# Designing a minibinder against HybG

The binder covers a largely hydrophobic surface of HybG, a hydrogenase maturation factor from Kluyvera ascorbata. That surface includes the N-terminus, a patch of strands and loops, and one face of a helix. The 87-residue binder meets it with helices 1 and 4.

Target sequence: MCIGVPGKIVAVGESIHEPAWVEINAIKRQINLSLVCENSPQELLGCWVLVHVGFAMSIIDEDEAGNIMEILKKISGEAIIP

Starting binder: SDEEKLKILINIAISTIRKFIKKGGISKKEAKKFFKEPSSVKGIDKLIELVKKSKNGSSEIRDPLIDFLKDFRDLFAKYEEAKKAKQ

This is the structural model for those sequences.
Amino acid sequence: MCIGVPGKIVAVGESIHEPAWVEINAIKRQINLSLVCENSPQELLGCWVLVHVGFAMSIIDEDEAGNIMEILKKISGEAIIP
Amino acid sequence: SDEEKLKILINIAISTIRKFIKKGGISKKEAKKFFKEPSSVKGIDKLIELVKKSKNGSSEIRDPLIDFLKDFRDLFAKYEEAKKAKQ
Repeated sequence: MCIGVPGKIVAVGESIHEPAWVEINAIKRQINLSLVCENSPQELLGCWVLVHVGFAMSIIDEDEAGNIMEILKKISGEAIIP
Repeated sequence: SDEEKLKILINIAISTIRKFIKKGGISKKEAKKFFKEPSSVKGIDKLIELVKKSKNGSSEIRDPLIDFLKDFRDLFAKYEEAKKAKQ
């Protein structure tokens, strides 16, 4: 339906081949960093990312994350509050 | 407005596509054709077909890019509907 949800990278491994974790609305999920990692996954710790179908698609800033989150709440329904 | 919100999401999606289009096996020359043509559902569908036929990217990158592009196409269609409703 949509291009993804914002999430914050909260844990990474030593390489992109090891599990990494993103937090979305206080829920931690595994995430694939291969599309956004340029040098090492440690560079991504604490970054906000756009999460789509288990992948971090792009690095976004906190303002972009907030804008996306607000828009997603209105598109998915006005009665749904996290 | 709904049109403005959809445009914000579209701009983020375009930025995302630009960042990893080469990783999906699409050359800079091929991507340039997509961004020079008027944005349209047909243009996005052409880009999806180019990524599907590319031999330069791995399936680990190509498949998530294709999934993203399909959702981008749907978002863009909603944006175009919102624009027409304001006429």

All structures and binding outcomes here are computed, not measured. Each round mutates the parent sequence, meaning the best binder so far, and is compared with it. Residues belong to the binder unless marked as the target's.

## Hydrophobic contacts along both helices

Q: In helix 1, I8 rests on target I71, and in helix 4, L75 touches target I3. Is I8W/L75K predicted to bind more tightly than the parent sequence?

A: No, predicted binding is far weaker, and no reliable pose emerges. Tryptophan may be too bulky, or lysine too polar beside an isoleucine; this round cannot separate them.

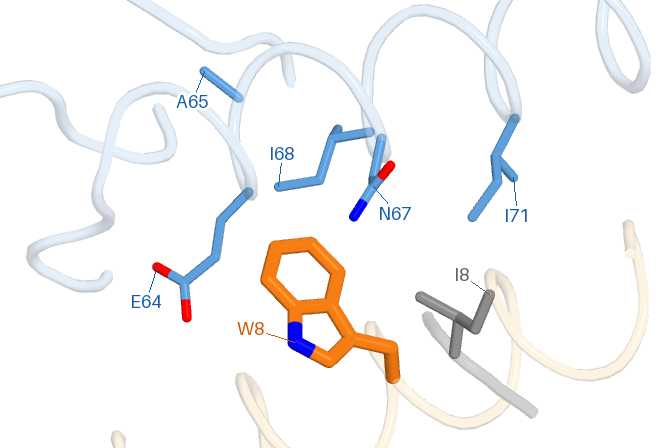
I8W near target N67, I68 and I71, with the old side chain gray, the new one orange and target residues blue. The close-ups each come from a single predicted structure, whose polar contacts are dashed; a bond that most other predictions lack is treated as absent in the text.

Q: I61, in helix 4, lies against target L35. Where does I61E land relative to the parent sequence?

A: Far below it in the prediction, with no dependable pose. This sequence may rely on the hydrophobic contact, though no new contacts are available to check that.

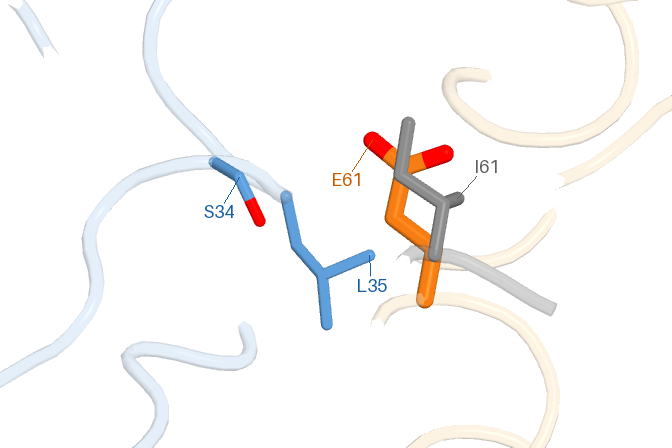
I61E beside target S34 and L35.

Q: In helix 1, I12 packs against target I68, and K23 hydrogen-bonds to the backbone of target L35. Should we expect I12S/K23L to improve binding?

A: No, expect a steep decline. The complex cannot be modelled with confidence. Serine gives up hydrophobic bulk and leucine's side chain cannot hydrogen-bond, so either could be responsible.

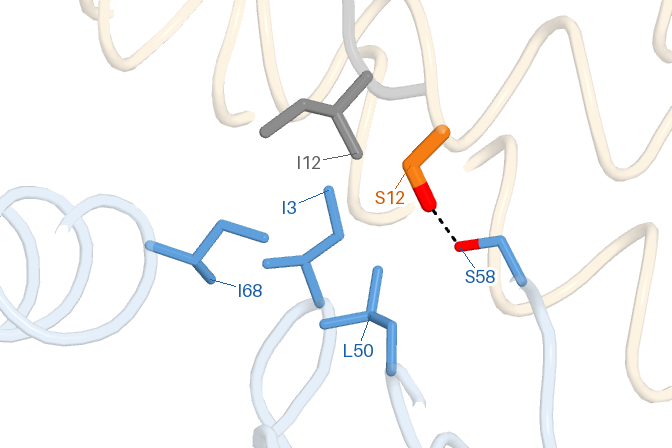
I12S with target I3, L50, S58 and I68.

## The strand patch and its edges

Q: A13 in helix 1 touches target I3, while P64 in helix 4 sits on target L35 and F55. Is A13Y/P64A a good or bad idea?

A: A bad one, as predicted binding drops. Y13 reaches target L50 and hydrogen-bonds to the backbone of target G4, but F68 loses target I3 and A64 keeps only target F55. The lost packing may outweigh the gains.

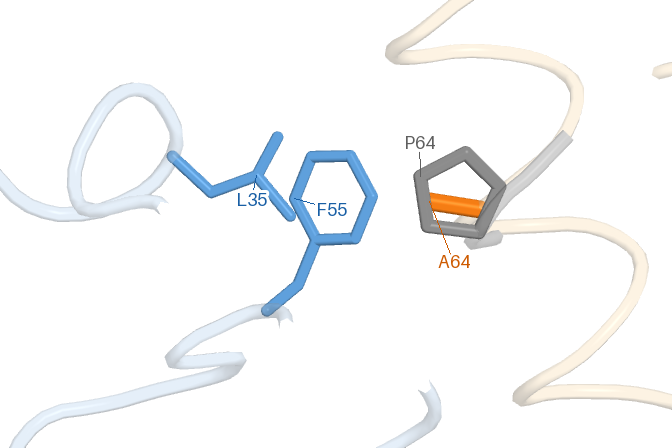
P64A beside target L35 and F55.

Q: With P64 still on target L35 and F55, is P64A alone predicted to tighten binding?

A: No, modelled binding is weaker. Alanine again loses target L35, although E60 picks up target F55. Proline's ring probably fills this spot better, and its replacement is enough to account for the previous decline.

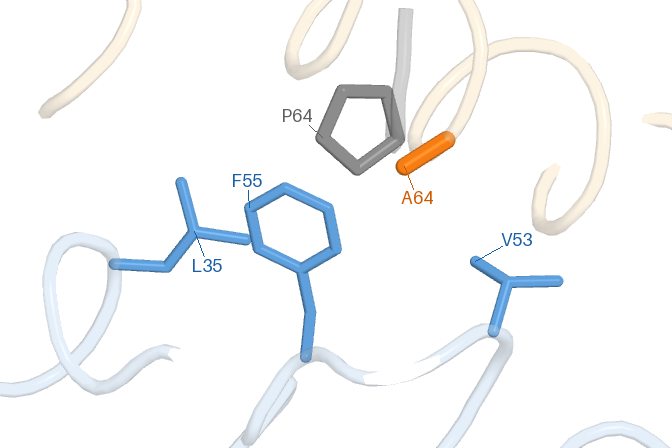
P64A with target L35, V53 and F55.

Q: F68, in helix 4, nestles among target I3, L50, H52 and M57. Where does F68M land?

A: Far below the parent sequence in predicted binding. Methionine retains only target M57, and T16 loses its hydrogen bond to target S58. A broad, rigid ring seems to span this patch as a flexible chain cannot.

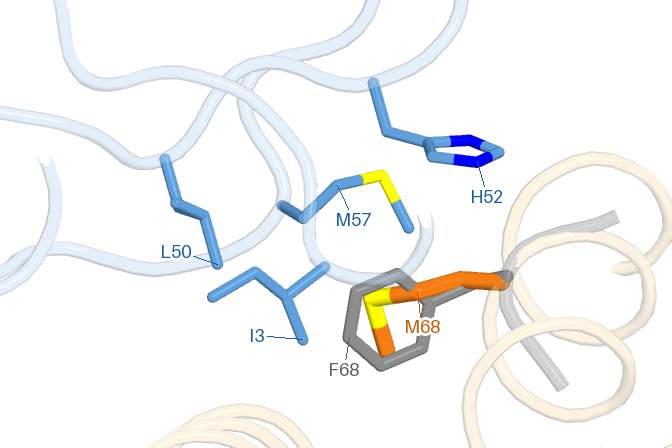
F68M among target I3, L50, H52 and M57.

Q: D71, in helix 4, touches target C2 and hydrogen-bonds to target H52. Should we expect a gain from D71I?

A: No, expect a large decline. Isoleucine contacts target I3 instead, and A13 loses that residue. The new packing apparently cannot replace a polar partner for the histidine.

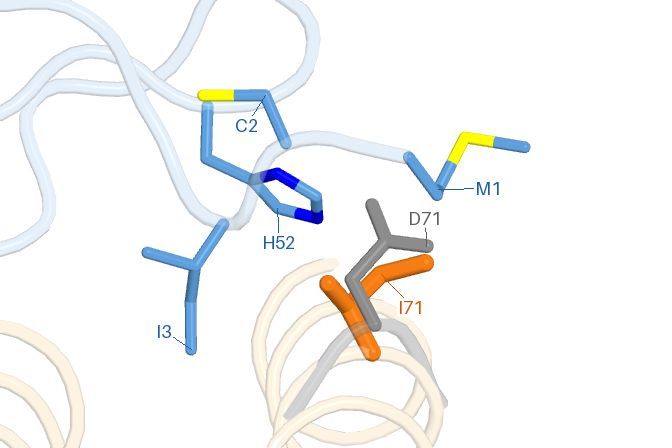
D71I with target M1, C2, I3 and H52.

## The target helix and the area around its H52

Q: K5, in helix 1, lies on target I71 and K74, placing like charges together. D67, in helix 4, only grazes target H52. Is K5D/D67S a good or bad idea?

A: A good one: predicted affinity rises, and this becomes the parent sequence. D5 keeps target I71 and forms a salt bridge with target K74, as does D2. S67 hydrogen-bonds to target H52, and S15 replaces T16 in bonding to target S58. Turning repulsion into attraction plausibly helps, but the serine may contribute too.

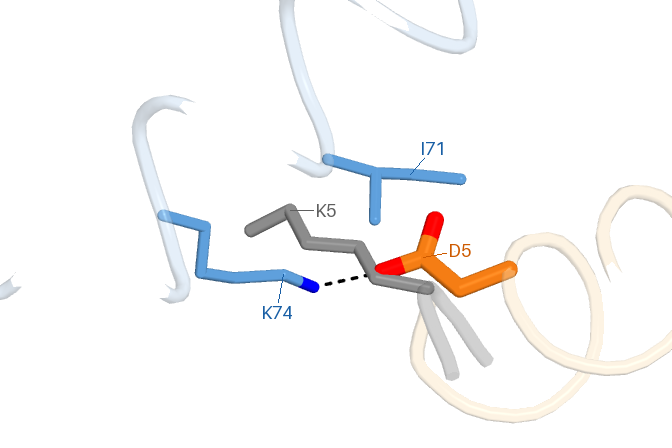
K5D beside target I71 and K74.

Q: D2, in helix 1, pairs with target K74, and D71 now rests on target M1, C2 and I3. Is D2E/D71F predicted to bind more tightly?

A: No, far more weakly. E2 has no stable contact, while F71 touches the same residues as the aspartate. The lost salt bridge may matter, but the result also fits round 7's suggestion that hydrophobic side chains suit position 71 poorly.

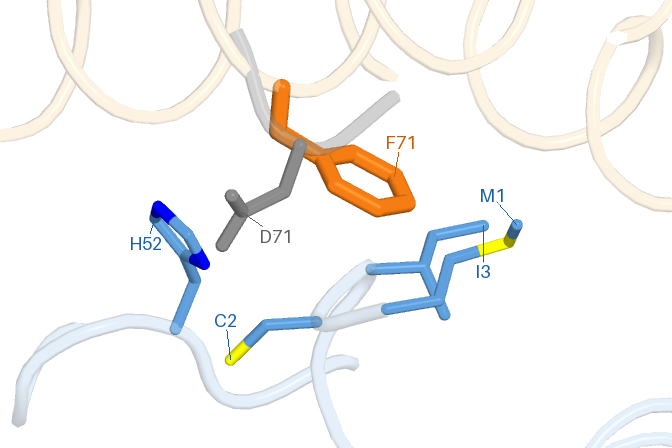
D71F with target M1, C2, I3 and H52.

Q: S15, in helix 1, hydrogen-bonds to target S58. F68 covers target I3, L50, H52 and M57, with a backbone hydrogen bond to that histidine. Where does S15N/F68M land?

A: The prediction puts it far below the parent sequence. N15 makes no lasting contact, and M68 keeps target H52 and M57 but loses the other two. Since F68M was damaging alone, it is the likelier cause.

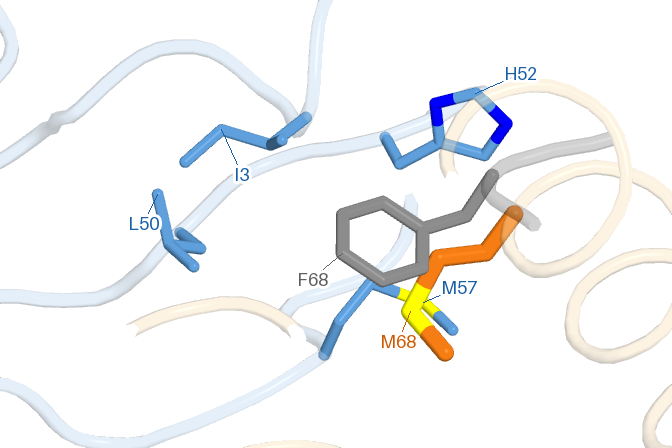
F68M against target I3, L50, H52 and M57.

## The target's L35 loop and N-terminus

Q: I61 now touches target S34 and L35. Should we expect I61E to improve this parent sequence?

A: No, expect no meaningful change, and the parent sequence stays. Glutamate still packs against target L35, presumably through its methylene groups. The contrast with round 2 suggests that K5D/D67S makes the interface less dependent on this isoleucine.

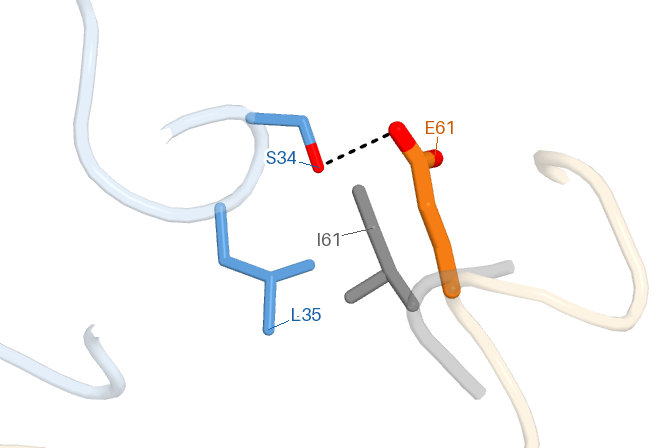
I61E next to target S34 and L35.

Q: I8 contacts target N67 and I71, while F72, in helix 4, brushes target I3. Is I8V/F72N a good or bad idea?

A: A bad one; predicted binding falls sharply. V8 keeps only target I71. N72 packs on target I3 and hydrogen-bonds to the backbone of target C2 and I3, but the binder shifts and D2 loses its salt bridge. Either smaller side chain could have unsettled the fit.

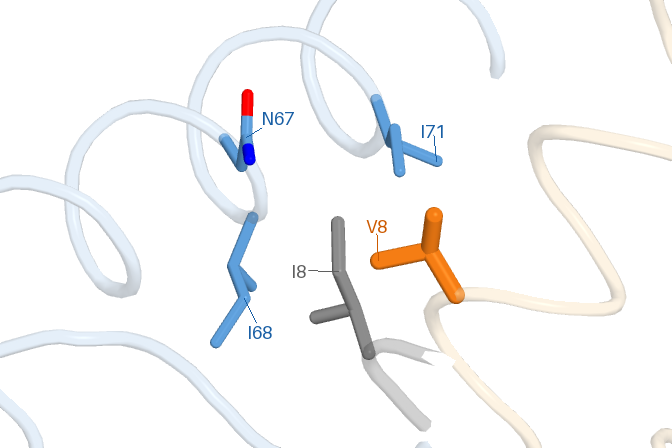
I8V with target N67, I68 and I71.

Q: L65, in helix 4, leans on target M57. Is L65I predicted to bind more tightly?

A: Yes, and it becomes the parent sequence. I65 contacts target L35 instead and P64 gains target V53, although T16 loses packing on target M57 and F68 on target L50. The different branching may seat helix 4 better against the loops.

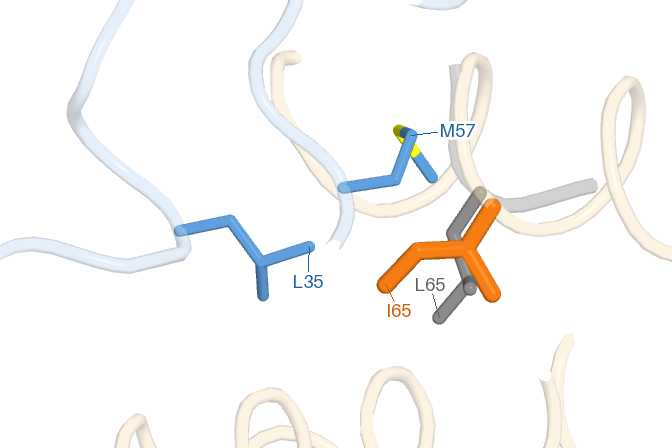
L65I with target L35 and M57.

Q: F68 sits on target I3, H52 and M57, and F72 just reaches target I3. Where does F68L/F72I land?

A: Far below the parent sequence in modelled binding. Both new residues keep the old contacts, so those do not explain the drop, though D2's salt bridge and K19's contact with target L35 disappear. Losing aromatic bulk at 68 would fit the F68M results, but F72I may share the blame.

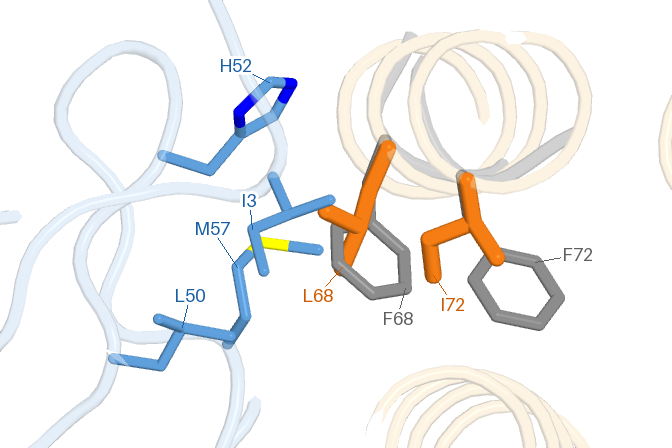
F68L/F72I with target I3, L50, H52 and M57.

Q: In helix 4, S59 has no stable target contact and I65 touches target L35. Should we expect S59D/I65M to help?

A: Yes, improvement is expected, and both mutations enter the parent sequence. D59 stays clear of the target and M65 keeps target L35. I12, A13 and T16 gain packing on target E64, I3 and L50 respectively, while D2's salt bridge and S15's hydrogen bond go. Helix 1 may settle more snugly, but neither mutation can be credited alone.

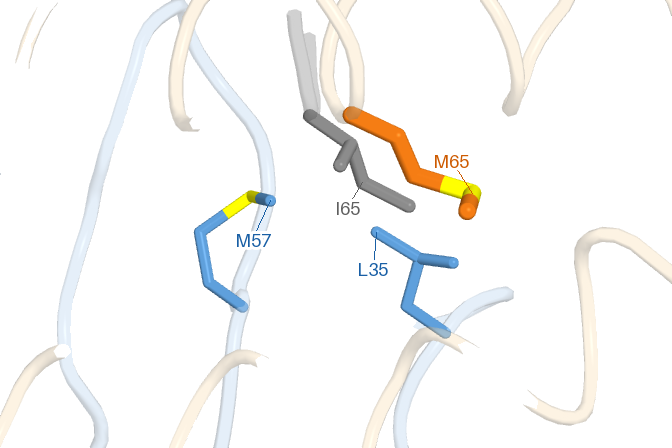
I65M near target L35 and M57.

Q: L75 lightly touches target M1 and I3. Is L75Y a good or bad idea?

A: A bad one, with a large predicted loss. Tyrosine packs on target C2 and I3, but A13, T16 and F20 lose their contacts with target I3, L50 and M57 respectively. The larger ring may wedge helix 1 away.

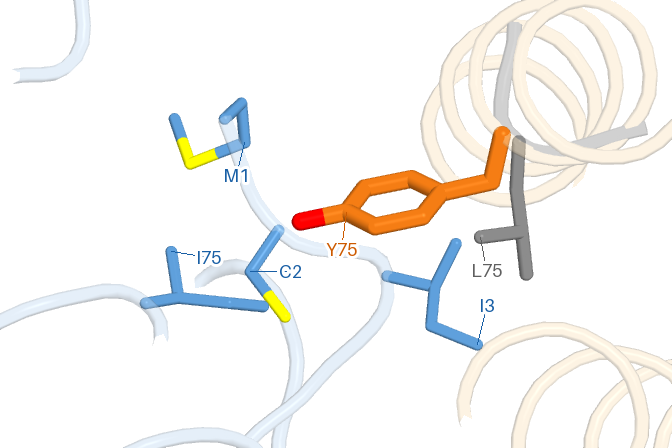
L75Y with target M1, C2, I3 and I75.

## The rim and outlying positions

Q: I61 rests on target L35. With D59 and M65 present, is I61E predicted to tighten binding?

A: No, it is essentially unchanged, so I61 stays. E61 keeps target L35 and hydrogen-bonds to target S34, while K23 loses its bond to the backbone of target C37 and E60 leaves target F55. These changes may cancel.

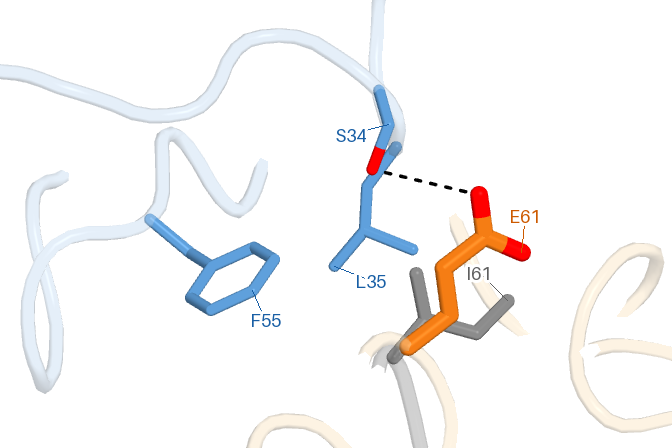
I61E with target S34, L35 and F55.

Q: Neither N56, in a loop, nor K84, in helix 4, holds a target contact. Where does N56A/K84A land?

A: On par with the parent sequence in the prediction, and it is not adopted. K23 loses its bond to target C37, but neither alanine engages the target, which probably explains the small effect.

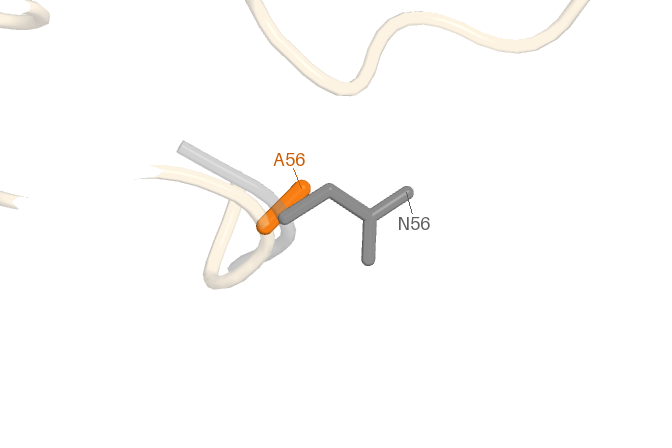
N56A, with no target residue near enough to draw.

## What HybG wants from a binder

The best design comes from round 15 and carries K5D/S59D/L65M/D67S. It has a confidently modelled interface and is predicted to bind far better than the start.

Best binder: SDEEDLKILINIAISTIRKFIKKGGISKKEAKKFFKEPSSVKGIDKLIELVKKSKNGSDEIRDPMISFLKDFRDLFAKYEEAKKAKQ

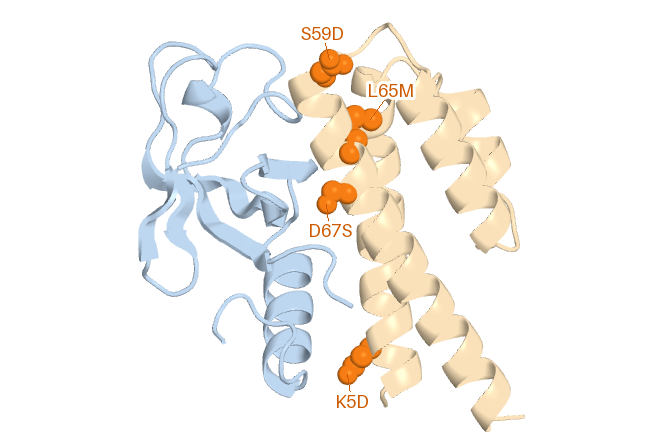
The final complex, with the target pale blue, the binder pale orange and side chains that differ from the start as orange spheres.

The predictions favor a hydrophobic center, with phenylalanine at 68 over target I3, L50, H52 and M57, proline at 64 on target F55, and methionine or isoleucine at 65 against target L35. Along the target helix they favor keeping I8 and I12, though these were only changed alongside other positions.

Around that center they favor polar partners: aspartate at 5 facing target K74 and serine at 67 bonding to target H52, which were introduced together, plus aspartate at 71. T16, K19 and K23 add hydrogen bonds to the target's strand and loops.

They disfavor smaller or nonaromatic replacements for F68, alanine at 64, hydrophobic residues at 71, tyrosine at 75 and probably a positive charge facing target K74. Glutamate at 61 is tolerated only in the improved sequences, where it brings no predicted gain.